Student: The target is ribosomal silencing factor RsfS from Bacteroidota.

Its sequence is: MDKLIETIVSAIEDKKGKNIVSLDLSGFDGAICSHFVVCNADSTTQVCAIAAEIEEKVFEKLGEKVWRIEGQQNGVWVAMDYVDVVVHIFQTELRSFYKLEELWADAPLVKYEYEE

The starting minibinder is: ETMEEYIARVESREELEKLLNSARIFVRVLRRYVRRLRRAAEGGSEAQKRLFRRFEALLEEWEETYQVLKEKLAAM

Here is the predicted structure of the unmutated complex.
Amino acid sequence: MDKLIETIVSAIEDKKGKNIVSLDLSGFDGAICSHFVVCNADSTTQVCAIAAEIEEKVFEKLGEKVWRIEGQQNGVWVAMDYVDVVVHIFQTELRSFYKLEELWADAPLVKYEYEE
Amino acid sequence: ETMEEYIARVESREELEKLLNSARIFVRVLRRYVRRLRRAAEGGSEAQKRLFRRFEALLEEWEETYQVLKEKLAAM
Repeated sequence: MDKLIETIVSAIEDKKGKNIVSLDLSGFDGAICSHFVVCNADSTTQVCAIAAEIEEKVFEKLGEKVWRIEGQQNGVWVAMDYVDVVVHIFQTELRSFYKLEELWADAPLVKYEYEE
Repeated sequence: ETMEEYIARVESREELEKLLNSARIFVRVLRRYVRRLRRAAEGGSEAQKRLFRRFEALLEEWEETYQVLKEKLAAM
């Protein structure tokens, strides 16, 4: 779990993804998954580049293949389902309208620092 | 700014089509989550019931958002 999230966050950072958070959902019995990882990028091209980097790096480092990707050809919002972790990548100006972080108001949240 | 207000300002047919497709996919994903969360909330804790209700409310909001997008695009 920690290595998967670390690898995902590293890939997001490599492609200059912004406002990276993880939500720990493991305290909710019957939850959809154990964690959400959420970030944004300023263009749809960058959103798609982040998704591609995550898929490549997770497979290279961990041998894990994504179970399902939604929205990858659009870049407004991309979801990458790794079963226990789901990654959500938004175009910056649209992230707040989807309200994903608000859904999990009771869940522990970790914010990740940008590296320069 | 609300999503409806944001949509009202969009003038590009291409951008509206992207938003409509994204909304369609998001509604589909939310419907899948709501089905699973409803099962967990049946006989579940108050936290599980609150989670289900939050997702259900968001789904209703995005079903309406999808219709707003469809109507604007059709009017162009």

All structures and binding outcomes here are computed predictions, not experimental measurements.

How does the first candidate, M3F/R32D/W62F, fare?

Tutor: Binder M3 rests on target L94 and F97. R32 pairs with target E70 near the like-charged R68, and W62 lies against target F97 and Y98, hydrogen bonding to F97's backbone. Together the changes are predicted to be harmless. F3 keeps only F97, D32 disengages, and F62 keeps the packing without the hydrogen bond, so a smaller ring may suffice. The starting design remains our template, the best so far.

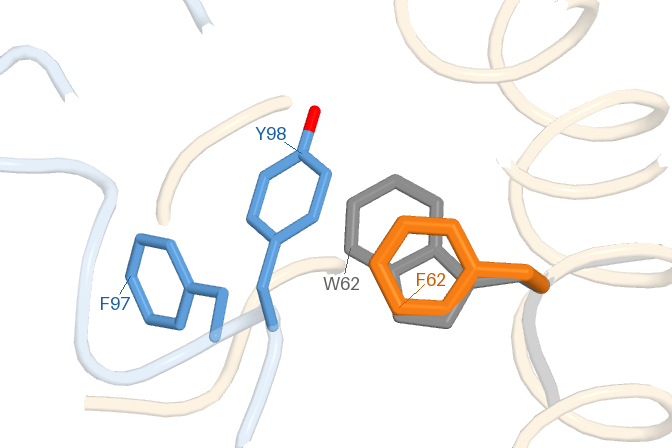
W62F is shown beside target F97 and Y98, with the old side chain gray, the new one orange and target residues blue. In every panel, a dashed line is a polar contact in that particular model; the text counts only contacts that most of the models share.

Student: What about A40D/R54W/W62L?

Tutor: A40 touches target G30, R54 holds target L103 and forms a salt bridge with D106, and W62 covers target F97 and Y98. This candidate comes out far behind in the prediction. It has no reliable bound arrangement, so contacts cannot assign blame, though losing both a salt bridge and an aromatic contact could be costly.

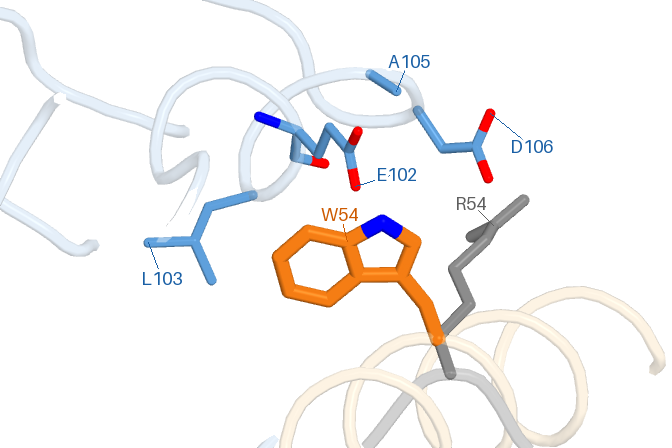
R54W is shown with target E102, L103, A105 and D106.

Student: And R32D alone?

Tutor: R32 sits between attraction to target E70 and repulsion from R68. The change is computed to be neutral. D32 makes no lasting contact, and perhaps the lost attraction and the relieved repulsion cancel.

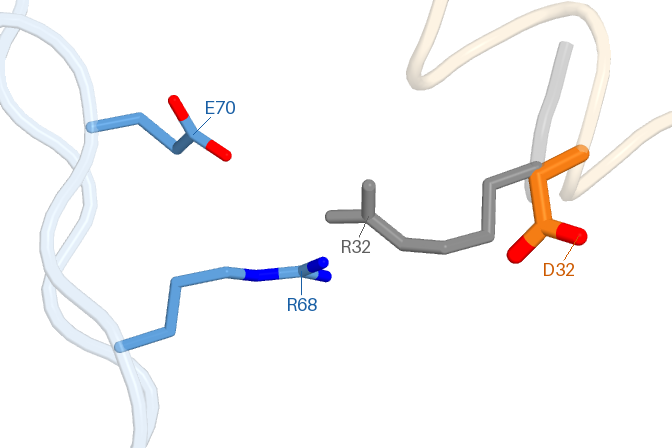
R32D appears beside target R68 and E70.

Student: What does L19F do?

Tutor: L19 leans on target L94, and replacing it leaves the prediction about level. F19 touches the same leucine, so either hydrophobic side chain seems adequate. Target E93 loses its hydrogen bond with binder Y6 and pairs with binder R9, while lying near the like-charged binder E1. The template stays.

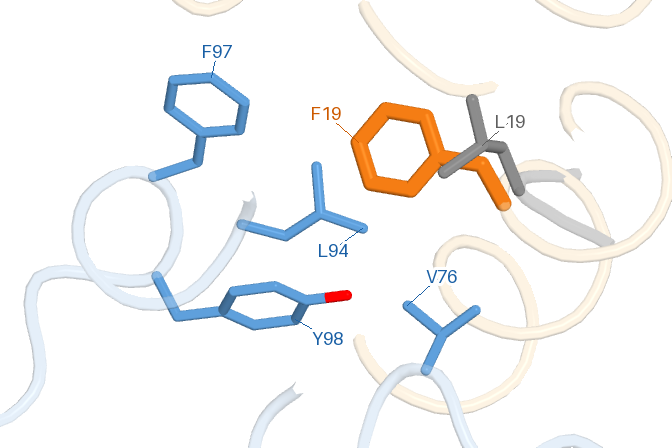
L19F is shown among target V76, L94, F97 and Y98.

Student: How about L19I/F26A/Y33R?

Tutor: L19 contacts target L94, F26 nestles among target W77, Y98 and L100, and Y33 meets target I32. The combination is predicted to be very harmful, and the binder cannot be placed with confidence. Removing a central ring and putting a charge beside nonpolar surface are both plausible causes, but neither is isolated.

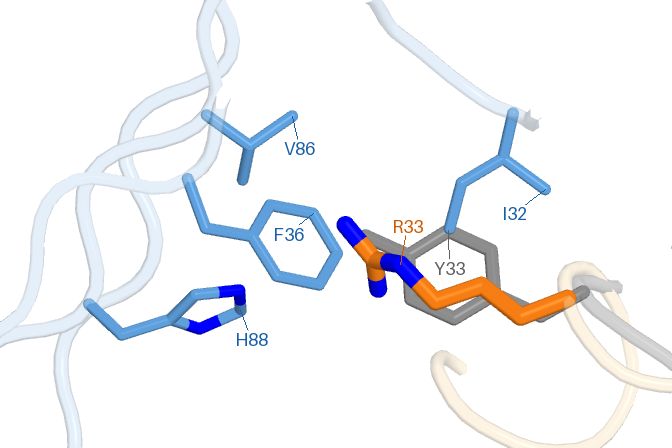
Y33R is drawn with target I32, F36, V86 and H88.

Student: What happens with T2Y?

Tutor: T2, in a loop at the binder's beginning, only grazes target F97. The candidate comes out even with the template in the prediction and is not kept. Y2 also just brushes F97, so the position is probably too peripheral to matter.

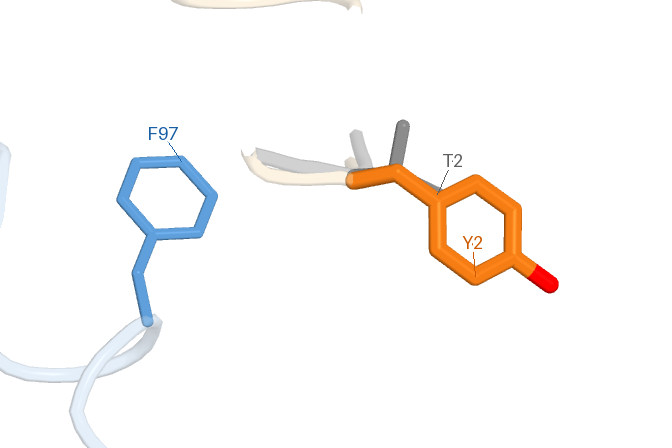
T2Y appears near target F97.

Student: And S22L?

Tutor: S22, on the binder's second helix, touches target V76 and hydrogen bonds to Y98. The change is computed to be strongly unfavorable. L22 reaches target V76 and W77 but cannot make that bond, while binder L19 loses target L94 and binder F26 loses target L100. The extra bulk seems to pry its neighbors away.

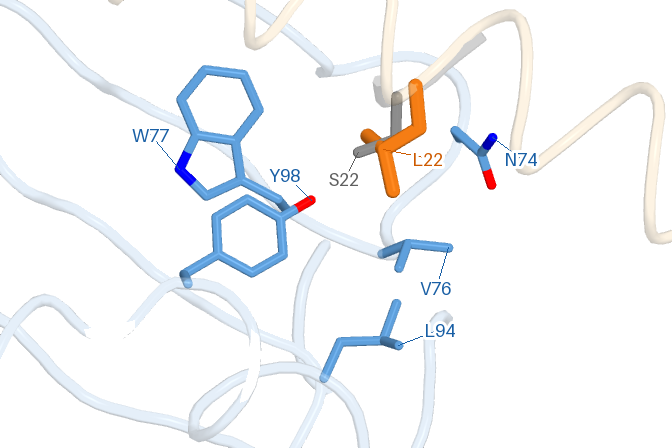
S22L is shown with target N74, V76, W77, L94 and Y98.

Student: What about L37F?

Tutor: L37, farther along that helix, lies against target I32. This candidate comes out ahead in the prediction and becomes the template. F37 spreads over target G30, A31 and W104. Binder Y33 also gains target W104, and binder R36 hydrogen bonds to target G30's backbone. The broad ring probably fills this region better, outweighing binder S22's lost contacts with target V76 and Y98.

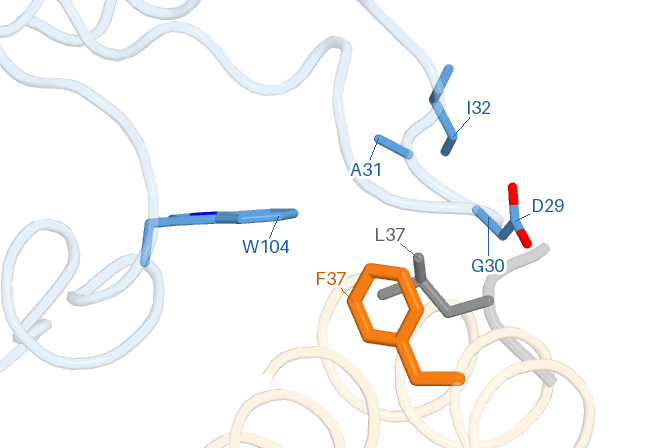
L37F is drawn beside target D29, G30, A31, I32 and W104.

Student: With F37 in place, how does F26M/L30F/E61D do?

Tutor: F26 sits against target W77 and Y98, L30 skims target L103, and E61 forms a salt bridge with target K99. The set is predicted to be very harmful. M26 keeps both partners and adds target F90, but neither F30 nor D61 holds a steady contact, and the new contacts of binder Y33 and R36 vanish. Aspartate may be too short to reach the lysine, though the lost ring at 26 or added bulk at 30 could matter as much.

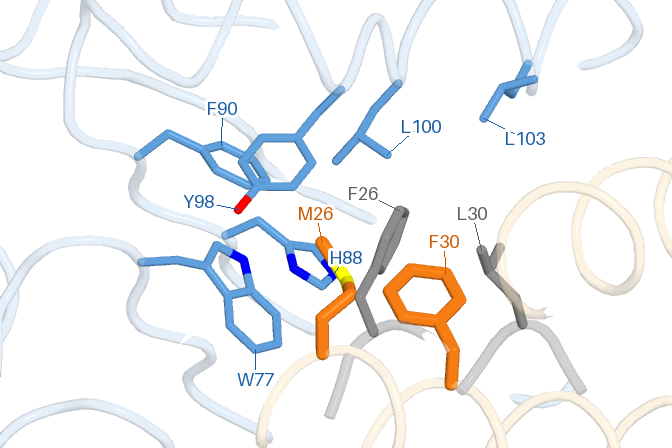
F26M/L30F is shown with target W77, H88, F90, Y98, L100 and L103.

Student: What comes of L51Y/L58Y/E61V?

Tutor: All sit on the binder's third helix: L51 against target F28 and W104, L58 against target K99 and L103, and E61 paired with that K99. The candidate is computed to be unfavorable. Both tyrosines keep the old partners and add backbone hydrogen bonds, Y51 to target D106 and Y58 to target K99, while V61 loses the salt bridge. The new bonds may not repay that loss or the added bulk, but the effects cannot be separated.

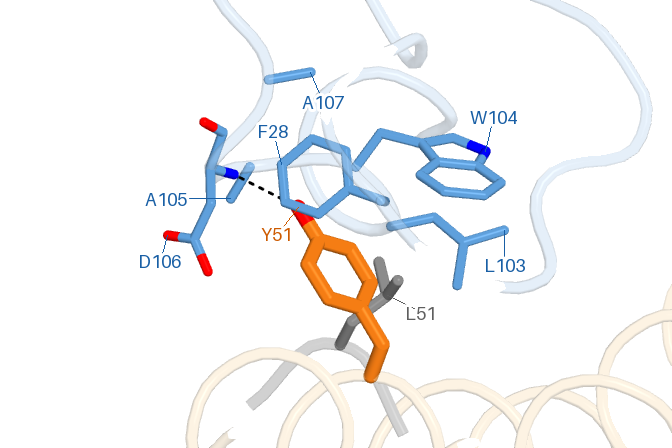
L51Y appears with target F28, L103, W104, A105, D106 and A107.

Student: And L30Y?

Tutor: L30 has only a glancing contact with target L103. Its replacement comes out far behind in the prediction. Y30 presses on L103, but binder Y33 loses target W104, as it does in the candidate containing L30F. A ring at 30 may crowd the neighboring packing.

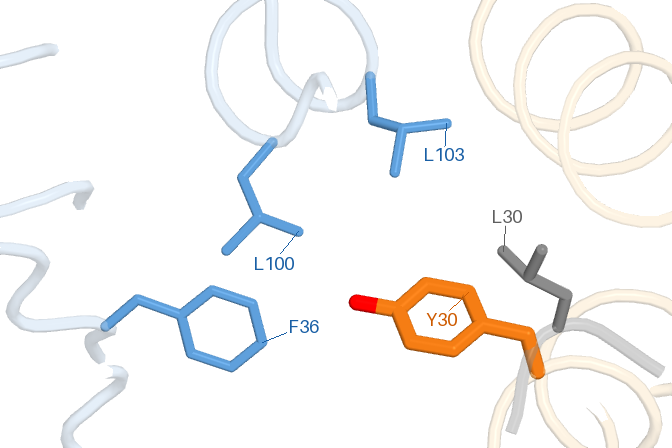
L30Y is shown beside target F36, L100 and L103.

Student: What does F55I do?

Tutor: F55, on the third helix, contacts target L103 and W104. The change is predicted to be helpful and joins F37 in the template. I55 touches only L103, but binder Y33 and L51 now reach that leucine too. A smaller side chain plausibly lets its neighbors settle closer.

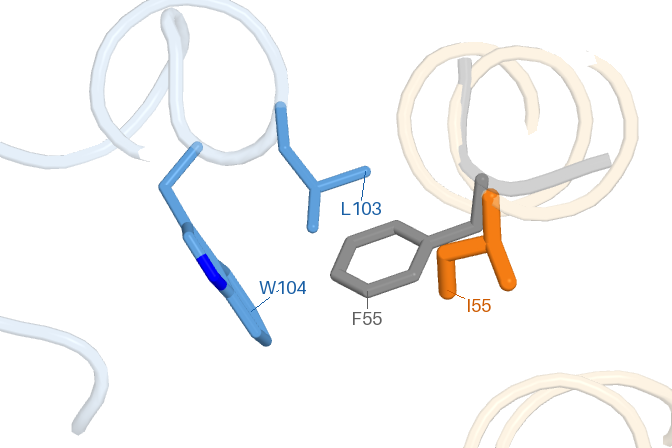
F55I is drawn with target L103 and W104.

Student: How about F37S?

Tutor: In this template, F37 covers target D29, G30, A31 and W104. Serine is computed to be unfavorable, so F37 stays. S37 makes no stable contact, and binder Y33 slips off target L103. With both leucine and serine trailing phenylalanine, this position appears to reward a large nonpolar surface.

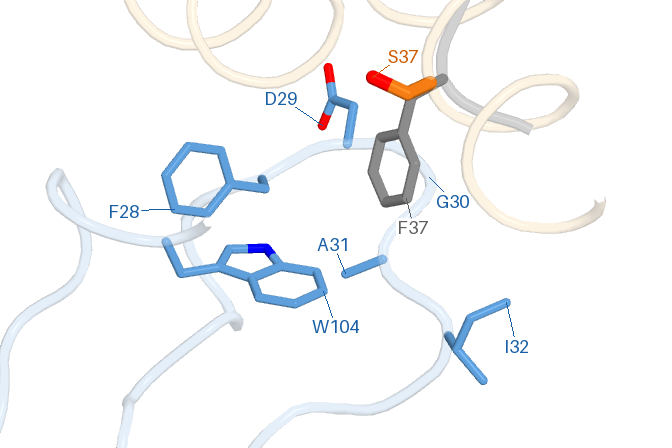
F37S is shown with target F28, D29, G30, A31, I32 and W104.

Student: And N21D?

Tutor: N21, on the second helix, hardly reaches target N74. The prediction is essentially unchanged, and so is the template. D21 does touch N74 and hydrogen bond to it, but such a bond may merely replace one with water.

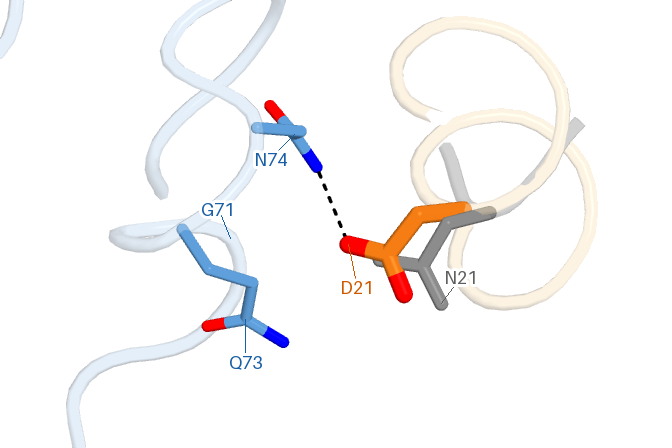
N21D appears beside target G71, Q73 and N74.

Student: What happens with S22W?

Tutor: Here S22 lightly brushes target N74, V76, W77 and Y98. The change is predicted to be severely harmful. W22 contacts target E70, G71, W77 and Y98, but binder M3, L19 and I25 lose target L94, V76 and W77, respectively. As with leucine, a large side chain seems to act as a wedge.

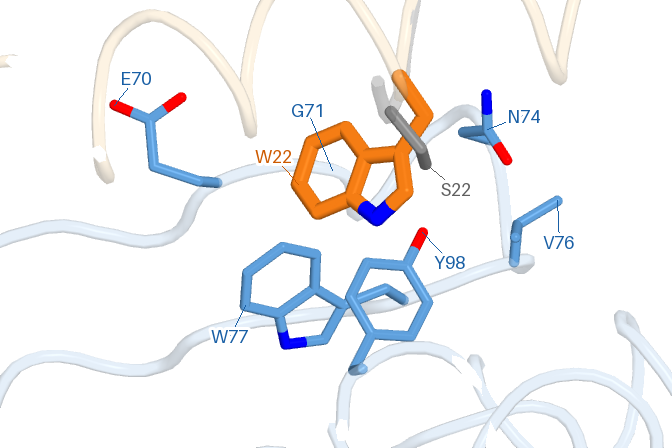
S22W is drawn among target E70, G71, N74, V76, W77 and Y98.

Student: What about E15Y/Y33W/I55A?

Tutor: E15 has no regular partner on the target, Y33 lies on target I32, L103 and W104, and I55 touches target L103. The combination is computed to be favorable and becomes the template. Y15 rests on target V76 and Q91, hydrogen bonding to the latter. W33 spans target I32, F36, L100 and L103, while A55 scarcely reaches L103, and binder F37 gives up target G30 and A31. Tyrosine may extend the interface and alanine may make room for tryptophan, but no single change can be credited.

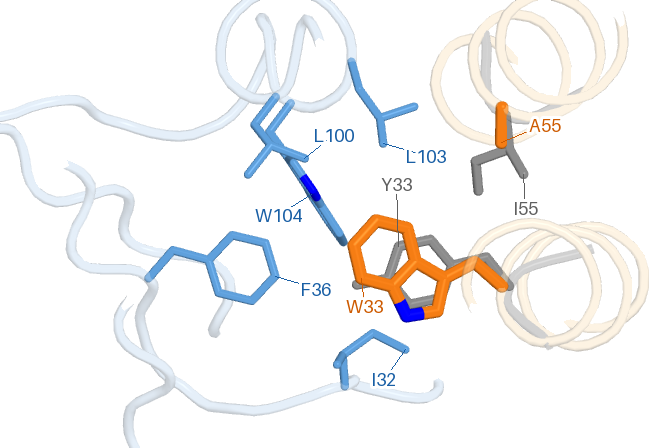
Y33W/I55A is shown with target I32, F36, L100, L103 and W104.

Student: Which design is best overall?

Tutor: The one carrying E15Y/Y33W/L37F/F55A. It comes out far ahead of the start in the prediction, with a confidently modelled interface.

Its sequence is: ETMEEYIARVESREYLEKLLNSARIFVRVLRRWVRRFRRAAEGGSEAQKRLFRRAEALLEEWEETYQVLKEKLAAM

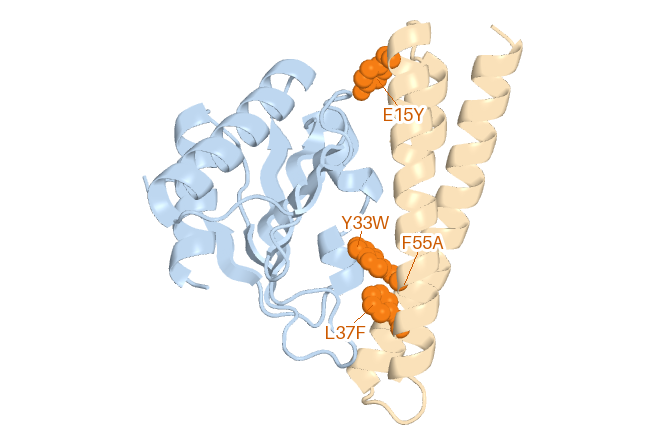
The whole final complex shows the target in pale blue and the binder in pale orange, with side chains that differ from the start as orange spheres.

Student: So what does this target want from a binder?

Tutor: The predictions favor aromatic side chains along the binder's second helix: F26 on target W77, Y98 and L100, W33 on target I32, F36, L100 and L103, F37 on target I32 and W104, and Y15 on target V76 and Q91. Of these, only F37 is supported by changes made singly.

Around them, the favored design keeps hydrophobic binder M3, Y6 and L19 around target L94, binder L51 and L58 on target L103, and a ring at binder position 62 against target F97 and Y98. It also keeps salt bridges from binder R50 and R54 to target D106, and from binder E61 to target K99, although their individual worth is untested.

Elsewhere the predictions favor less bulk: a small serine at binder position 22, leucine rather than a ring at 30, and something smaller than phenylalanine at 55. They argue against shrinking position 37, and against large side chains that gain contacts of their own by wedging the rest of the interface apart.